A single tryptophan, the only one in the target, sat in a largely helical site lined with lysines, asparagines and leucines. The target was a predicted transcriptional regulator from Thermoanaerobacteraceae, and the binder was a nanobody. All structures and binding effects described here were computed, and none is an experimental finding.

Target sequence: MNSVGERIRYARKKNNLTIPALSKLTGLSPGNLSDLENNKSMPSSNALIKLKNALNVSIDWLLTGEMPSEVKEEEEKYSVDKSEDLLLKAIKELPEERKRDIEGYVKVCLNTTDLEKYFEEKN

Starting nanobody: EVQLVESGGGLVQPGRSLTLSCAASGSISSFNALGWYRQAPGKQRELVAAINPDGTYYADSVKGRFTISRDNAKNSIYLQMNSLRPEDTALYYCARIAGGPDNRNYWGQGTQVTVSS

In silico complex, binder last:
Amino acid sequence: MNSVGERIRYARKKNNLTIPALSKLTGLSPGNLSDLENNKSMPSSNALIKLKNALNVSIDWLLTGEMPSEVKEEEEKYSVDKSEDLLLKAIKELPEERKRDIEGYVKVCLNTTDLEKYFEEKN
Amino acid sequence: EVQLVESGGGLVQPGRSLTLSCAASGSISSFNALGWYRQAPGKQRELVAAINPDGTYYADSVKGRFTISRDNAKNSIYLQMNSLRPEDTALYYCARIAGGPDNRNYWGQGTQVTVSS
């Protein structure tokens, strides 16, 4: 499934729901649902909430196709990889001069002079 | 894992009423959409009624005769079936409506409703 519309259709058909049934459960018109499933439009934020409530799907999955990890959603919301966490802890113990040196090295590796600008544009 | 178990079916005459019950093994307060399905022999399972926070749905063949309701405190879902007809004869299932690819549809044994003279 490579699109938002295909994921909506998949979730609907998996539960043997007709377009009229989903329309009643979401409050979205049958025409709107058809357009969404055929990728003629993207769902609004309200439509996403209604689809989540009617189909018991995550909005992240509807939009991206990525399945959230149960552990990531419940226990490790703010966690990082264990090896990355250890590296962060080690960097925090360095003198400020060394932290600036590390930042400079990372900027060279990423070919940027501004990390905030780099991440704003990379997405 | 919360399981849903159907009960309340039976043999009844046309025009009579039955109430089906669906008992959950745990809390259903986080379940958004729940439904009653039915399957007659040799036919596909069809959605008969559904309920979520935004409303209710009824198949055209049962609208005005069947009522779905839900009681989170009792962890139960109900289907009131009035003015029963022979064509309502089927095995009835309750289920959580769940569309994600990691969600398996779970179907219990169901409860048989037979409407016959």
């Amino acid at each position: 499934m490579n699109s938002v519309g295909e994921r909506i259709r998949y979730a609907r058909k998996k539960n043997n729901l007709t377009i009229p049934a989903l329309s009643k459960l979401t409050g979205l018109s049958p025409g709107n649902l058809s357009d969404l499933e055929n990728n003629k439009s993207m769902p609004s934020s309200n439509a996403l909430i209604k689809l989540k409530n009617a189909l018991n799907v995550s909005i992240d999955w509807l939009l991206t196709g990525e399945m959230p990890s149960e552990v990531k959603e419940e226990e490790e919301k703010y966690s990082v990889d264990k090896s990355e966490d250890l590296l962060l802890k080690a960097i925090k113990e360095l003198p400020e001069e060394r932290k600036r040196d590390i930042e400079g090295y990372v900027k060279v590796c990423l070919n940027t002079t501004d990390l905030e600008k780099y991440f704003e544009e990379k997405n | 894992e919360v399981q849903l178990v159907e009960s309340g079916g039976g043999l009844v005459q046309p025009g009579r009423s039955l109430t089906l019950s669906c008992a959950a093994s745990g809390s259903i307060s986080s379940f958004n959409a729940l439904g009653w399905y039915r399957q007659a022999p040799g036919k596909q399972r069809e959605l008969v009624a559904a309920i979520n926070p935004d409303g209710t749905y009824y198949a055209d063949s049962v609208k005005g005769r069947f009522t779905i309701s839900r009681d989170n405190a009792k962890n139960s879902i109900y289907l009131q079936m009035n003015s029963l007809r022979p064509e309502d004869t089927a095995l009835y299932y309750c289920a959580r409506i769940a569309g994600g690819p990691d969600n398996r549809n779970y179907w219990g044994q169901g409860t048989q409703v037979t409407v016959s003279s």

Residues are numbered sequentially along each chain, without an antibody scheme. In the starting model, the binder's CDR3 laid P101 against that tryptophan, W61, and made backbone hydrogen bonds to target K14, N15 and L55. CDR1 met target N53 and A54, while CDR2 covered P20, A21, K24 and L25 and reached K50. The framework rested against target N15, N16 and L17.

Benchmarked against the starting design, the G55D/D102Y variant ranked higher for predicted binding. In CDR2, G55 had only grazed target L25, whereas D55 lay against K24 and formed a salt bridge with it. In CDR3, D102 had brushed target M67, whereas Y102 packed against M67, V71 and E73. Binder I97 lost its contact with target L17. Either the charge pair or the added aromatic surface could explain the gain, and both mutations entered the running best.

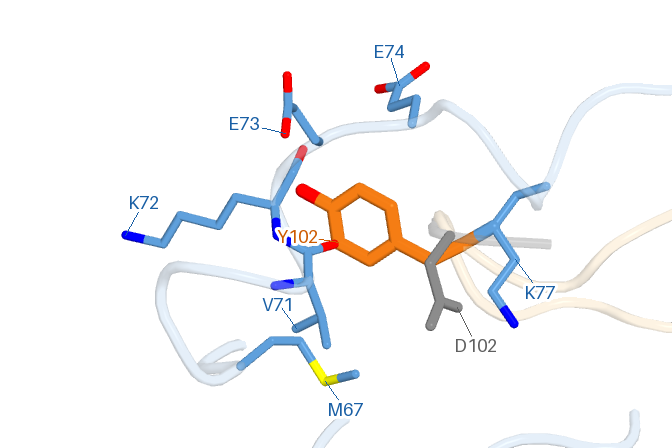
D102Y is overlaid on the new pose near target M67, V71 and E73, with the old side chain gray, the new one orange and target residues blue. Dashes in these pictures mark polar contacts in a single prediction; the text counts only contacts that most of the models share.

For D55G/Y102G, predicted binding to the target was lower. The glycines gave up the salt bridge to target K24 and the packing against M67, V71 and E73, and binder P101 left target Y10. With both side chains removed together, their contributions could not be separated.

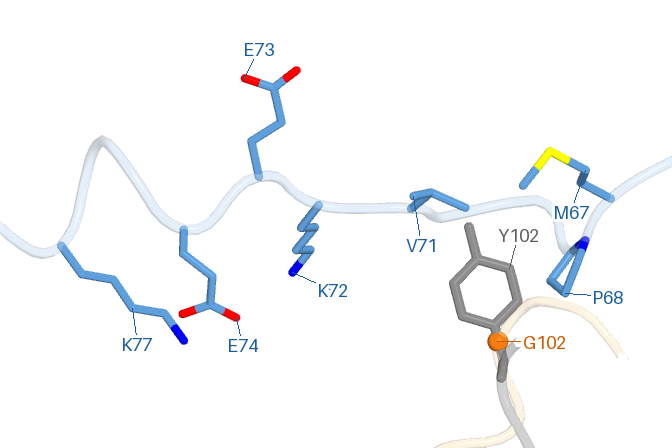
Y102G is shown beside target M67, V71 and E73.

After I97H/P101Y, the modelled affinity was far lower. In CDR3, I97 had rested on target N15, and P101 on Y10 and W61, but the variant could not be placed reliably. A more polar ring at 97 or the loss of proline's rigidity may have disturbed the loop.

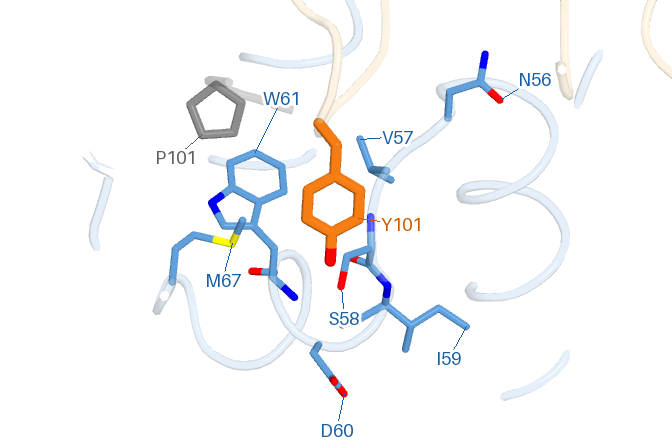
P101Y is superimposed on the earlier pose, near target V57, W61 and M67.

Our model suggested that N32D did not appreciably affect recognition of the target. In CDR1, N32 had packed against target N53 and made a backbone hydrogen bond to N56, while D32 only skimmed N56. New contacts elsewhere, including binder Y102 with target S58 and W61, may have compensated. The mutation was not kept.

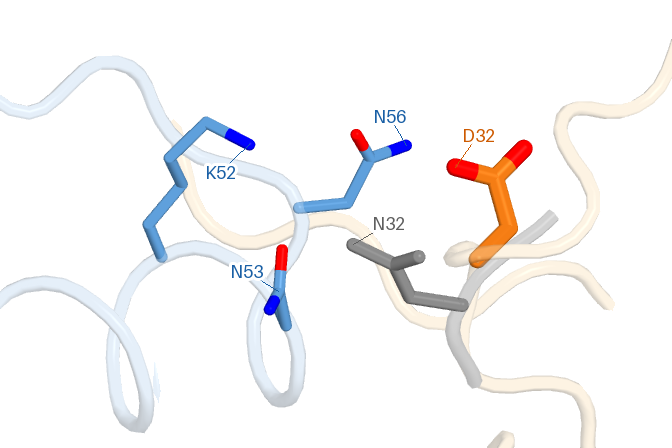
N32D is shown with target K52, N53 and N56.

Where D55G/R104Y was made, the binder's predicted affinity slipped. CDR3 residue R104 had only brushed target K77 and Y78, and tyrosine found no lasting partner. The clearer loss was again the salt bridge to target K24, which suggested that D55 was useful, although it was not changed alone.

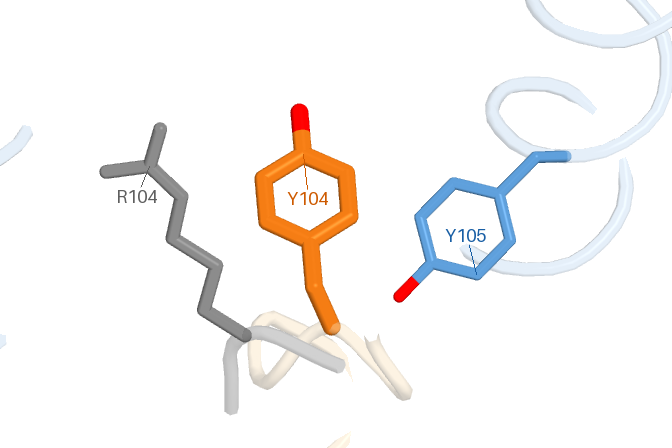
R104Y is overlaid on the new pose beside the target's Y105.

Compared with the running best, A33R/N105Y ranked far lower for predicted binding. No dependable pose emerged. A33 in CDR1 had fitted against target A54, while N105 in CDR3 had scarcely reached K14. Arginine may have been too long for a space suited to a methyl group, though the tyrosine could also have contributed.

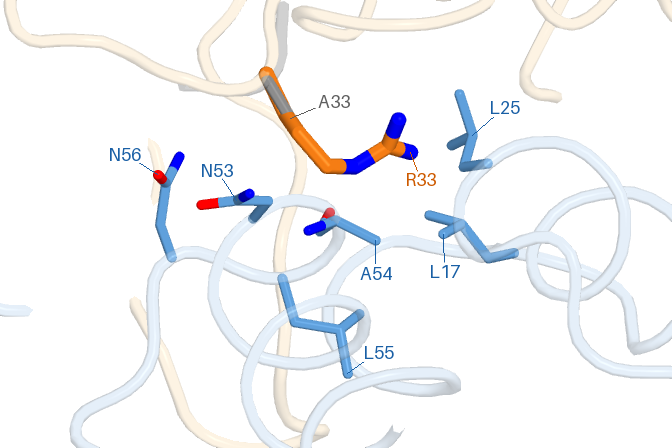
A33R is superimposed on the earlier pose among target L17, L25 and A54.

For P101Y/Y102D, computed binding was much lower. Y101 exchanged proline's contacts with target Y10 and W61 for a patch comprising V57, W61, M67, P68 and V71. D102 surrendered the tyrosine's packing and made a backbone hydrogen bond to target K14, while binder G100 lost its own. Broader contact at 101 was not enough, perhaps because proline also shaped the loop.

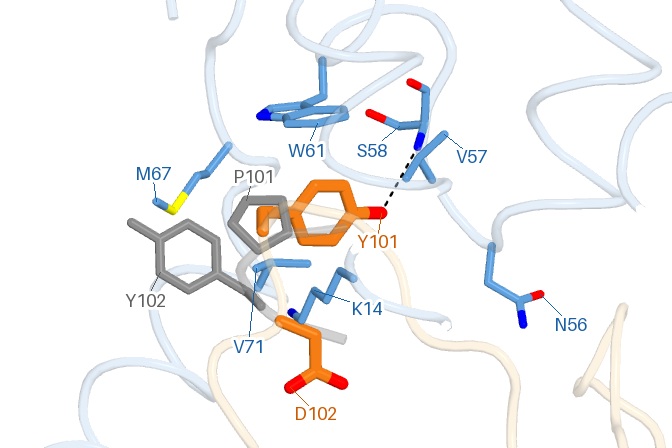
P101Y/Y102D is shown with target K14, V57, W61, M67 and V71.

After A98G/N105H in CDR3, the expected affinity was lower. G98 kept the backbone hydrogen bond to target N15, and H105 traded a faint touch on K14 for a bond to N15. However, the binder shifted, parting its A33 from target A54 and its Y57 from L25. A locally attractive bond may thus have come with a poorer overall fit.

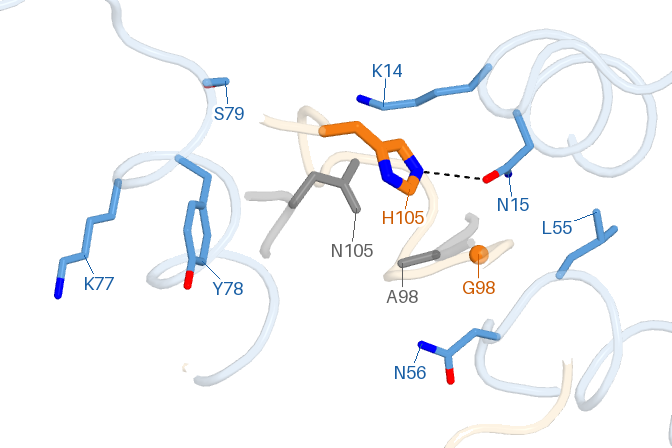
A98G/N105H is shown near target K14, N15, L55 and N56.

Our model suggested that T56Y/Y106M hindered recognition of the target. T56 in CDR2 had made a backbone hydrogen bond to target K24, which Y56 merely grazed. Neither tyrosine nor methionine at CDR3 position 106 held a stable target contact. The cost could have come from the lost bond or from changes within the nanobody.

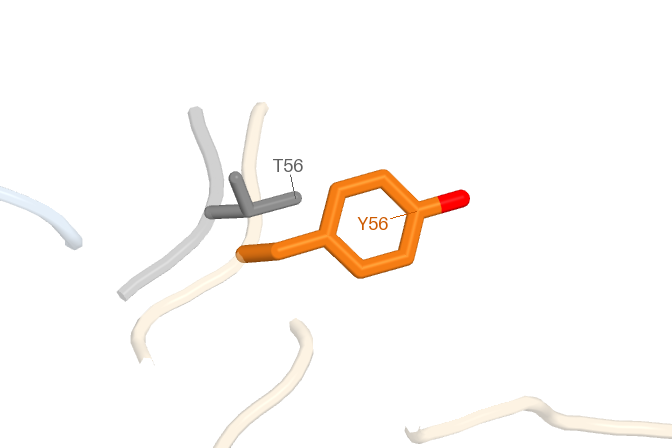
T56Y is shown with no target residue near enough to draw.

With N52Y/N105L, predicted affinity fell sharply, and the binding geometry was left uncertain. N52 in CDR2 had both packed against target L25 and hydrogen-bonded to its backbone, a double role that a large ring would probably struggle to copy. Leucine at 105 also removed a polar group near target K14.

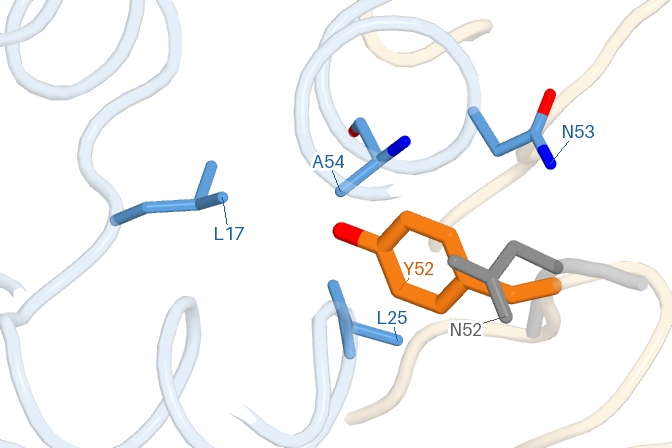
N52Y is superimposed on the earlier pose near target L17, L25, N53 and A54.

Benchmarked against the running best, A33Y/N103Y ranked far lower for modelled binding. It too lacked a trustworthy pose. N103 in CDR3 had lightly touched target K14 and N56, while A33 had sat against A54. As with arginine, crowding at 33 was plausible, but the accompanying mutation left this unproven.

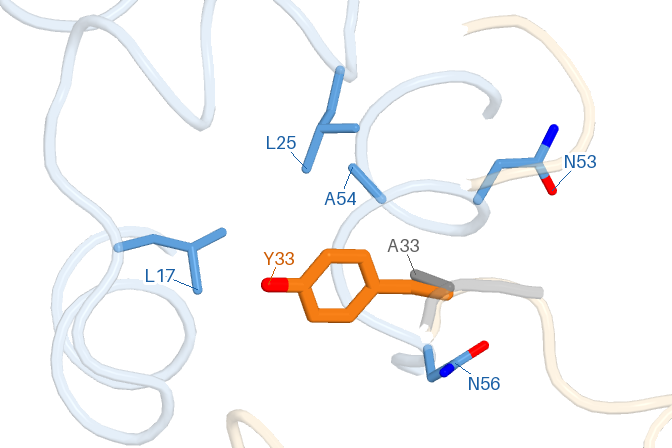
A33Y is superimposed on the earlier pose among target L17, L25 and A54.

For G100L/N103G, predicted binding was far lower. L100 reached target Y78 but gave up the backbone hydrogen bond to K14, and G103 made only glancing contacts. Binder G99 also lost its backbone pairing with target L55, and P101 left Y10. New contacts from binder Y102 apparently could not replace these anchors.

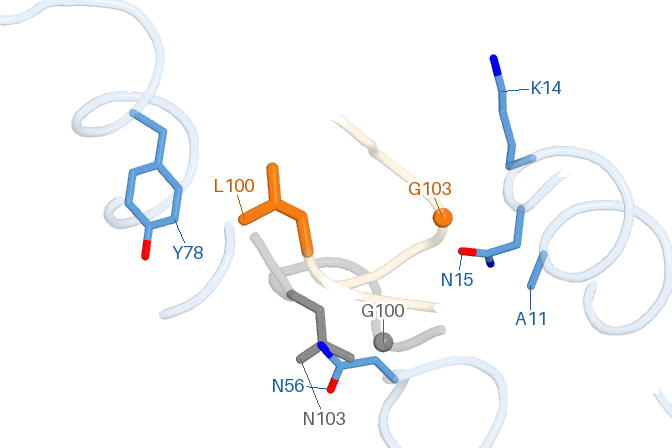
G100L/N103G is overlaid on the new pose with target K14, N15 and Y78.

After G100N, the computed affinity was higher. Asparagine preserved the backbone hydrogen bond to target K14, and the gains appeared elsewhere in CDR3: I97 packed against target L17 and L55, and N105 bonded to K14. Replacing flexible glycine may have steadied the loop in a useful shape. This mutation, tested alone, joined the running best.

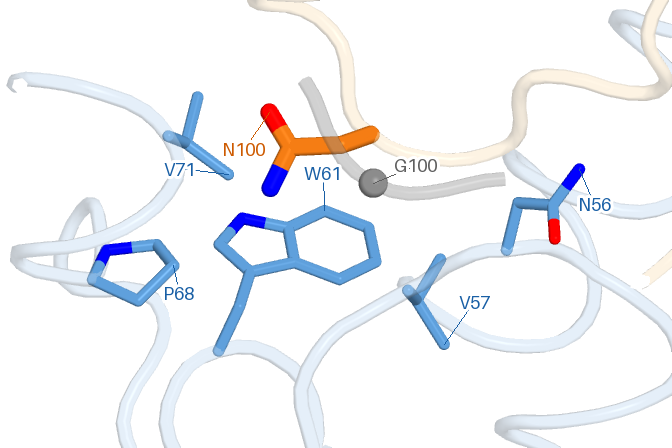
G100N is shown near target N56, V57 and W61.

Our model suggested that F31I/A98N enhanced recognition of the target. In CDR1, F31 had hardly reached target N56, and I31 had no persistent contact. N98 made the same backbone hydrogen bonds to target K14 and N15 as alanine had. Some contacts disappeared, including binder T56 with target K24 and I97 with L55, so the interface did not explain the gain. Both mutations were carried forward.

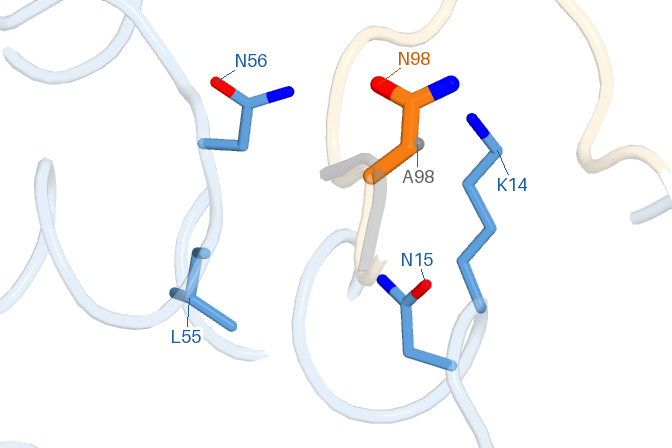
A98N is overlaid on the new pose with target K14, N15, L55 and N56.

Where N32D/P53I was made, predicted affinity was roughly preserved. D32 lost the hydrogen bond and packing with target N53, and I53 in CDR2 lost proline's faint touch on the same residue. Binder I31 settled against target N53 instead, possibly making up the difference. The running best was unchanged.

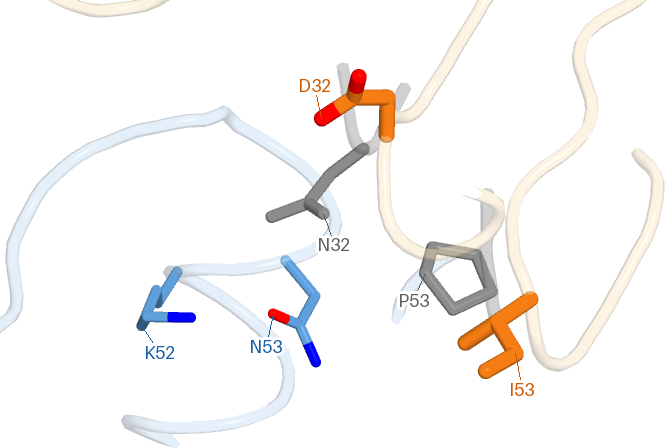
N32D/P53I is shown beside target K52 and N53.

Set against the running best, D54N/Y102G ranked about equally for predicted binding. CDR2 position 54 exchanged its salt bridge with target K50 for a hydrogen bond to the K24 backbone, while G102 only brushed M67, where tyrosine had packed. Neither original side chain appeared indispensable here, although opposing effects may have cancelled. Neither mutation was adopted.

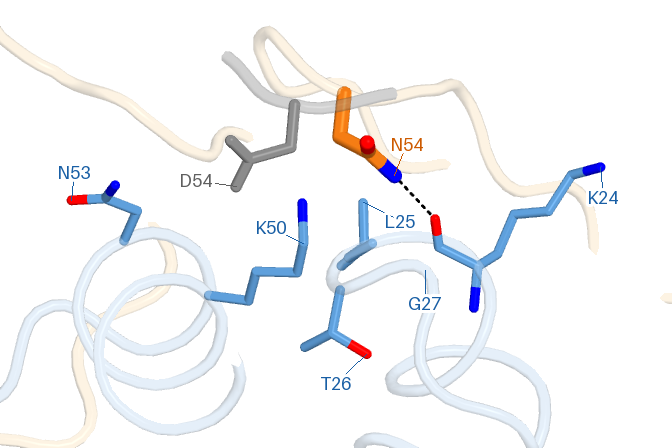
D54N is shown with target K24, L25 and K50.

For Y57K/N103D, modelled binding was far lower, with no reliable placement of the binder. Y57 in CDR2 had spread across target A21, K24 and L25, and N103 had made a backbone hydrogen bond to K14. Lysine removed the aromatic face and would have put positive charge near target K24, a likely penalty, though aspartate may have shared the responsibility.

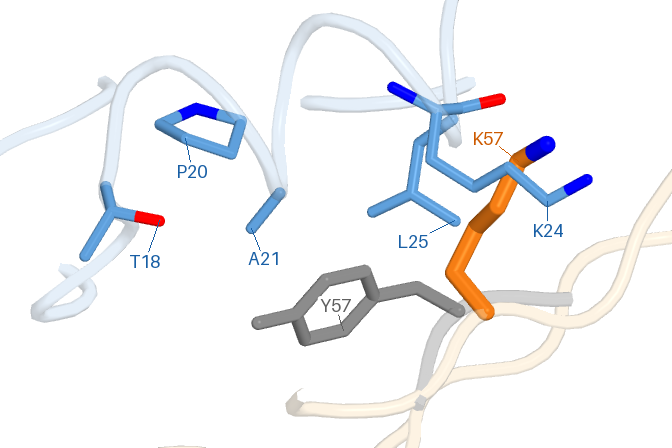
Y57K is superimposed on the earlier pose near target A21, K24 and L25.

After D54S/N100P, the predicted affinity was lower. S54 lost the salt bridge to target K50 without finding a substitute. Proline, which lacks a backbone NH, gave up the bond to target K14, instead packing against Y10 and W61 and pairing with the S58 backbone. The binder shifted, and its N32, A33 and Y57 lost contacts with target N53, A54 and L25, respectively, which may have outweighed those gains.

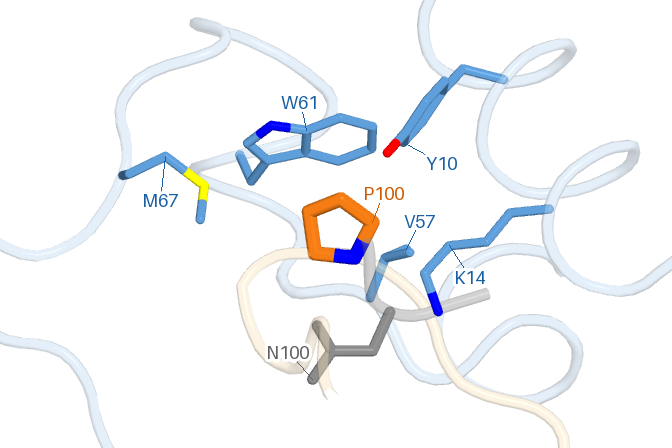
N100P is shown with target Y10, K14 and W61.

The best design overall carried F31I/G55D/A98N/G100N/D102Y. It ranked far above the start for predicted binding, and its interface was modelled with confidence.

Final nanobody: EVQLVESGGGLVQPGRSLTLSCAASGSISSINALGWYRQAPGKQRELVAAINPDDTYYADSVKGRFTISRDNAKNSIYLQMNSLRPEDTALYYCARINGNPYNRNYWGQGTQVTVSS

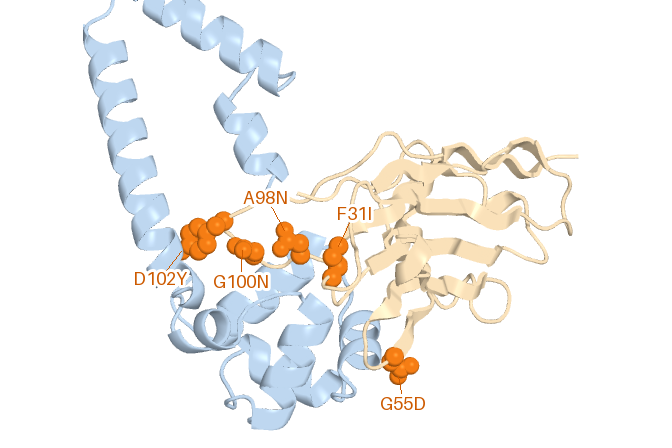
The whole final complex is shown with the target pale blue, the binder pale orange and the mutated side chains as orange spheres.

The predictions favored a CDR3 whose backbone bonded to target K14, N15 and L55. Within it, they favored aliphatic I97 against target N15 and L17, proline at 101 against Y10 and W61, and small polar asparagines at 100, 103 and 105. Only G100N was shown to help on its own. N98 arrived together with I31, and Y102, on target M67, could be dropped in one pairing without a predicted cost.

Outside CDR3, the favored binder had a small residue at 33 against target A54, asparagine at 52 on L25, an acid at 55 facing K24, and an aromatic ring at 57 over A21, K24 and L25. Its framework residues Y37, R45 and L47 also contacted the target but were never varied. Position 32 tolerated aspartate, and 54 appeared to tolerate a replacement that kept a polar bond. With the caution that these came from paired mutations, the predictions argued against bulk at 33 or 52, positive charge at 57, leucine or proline at 100, and tyrosine at 101. They also disfavored new contacts that came at the expense of the established pose.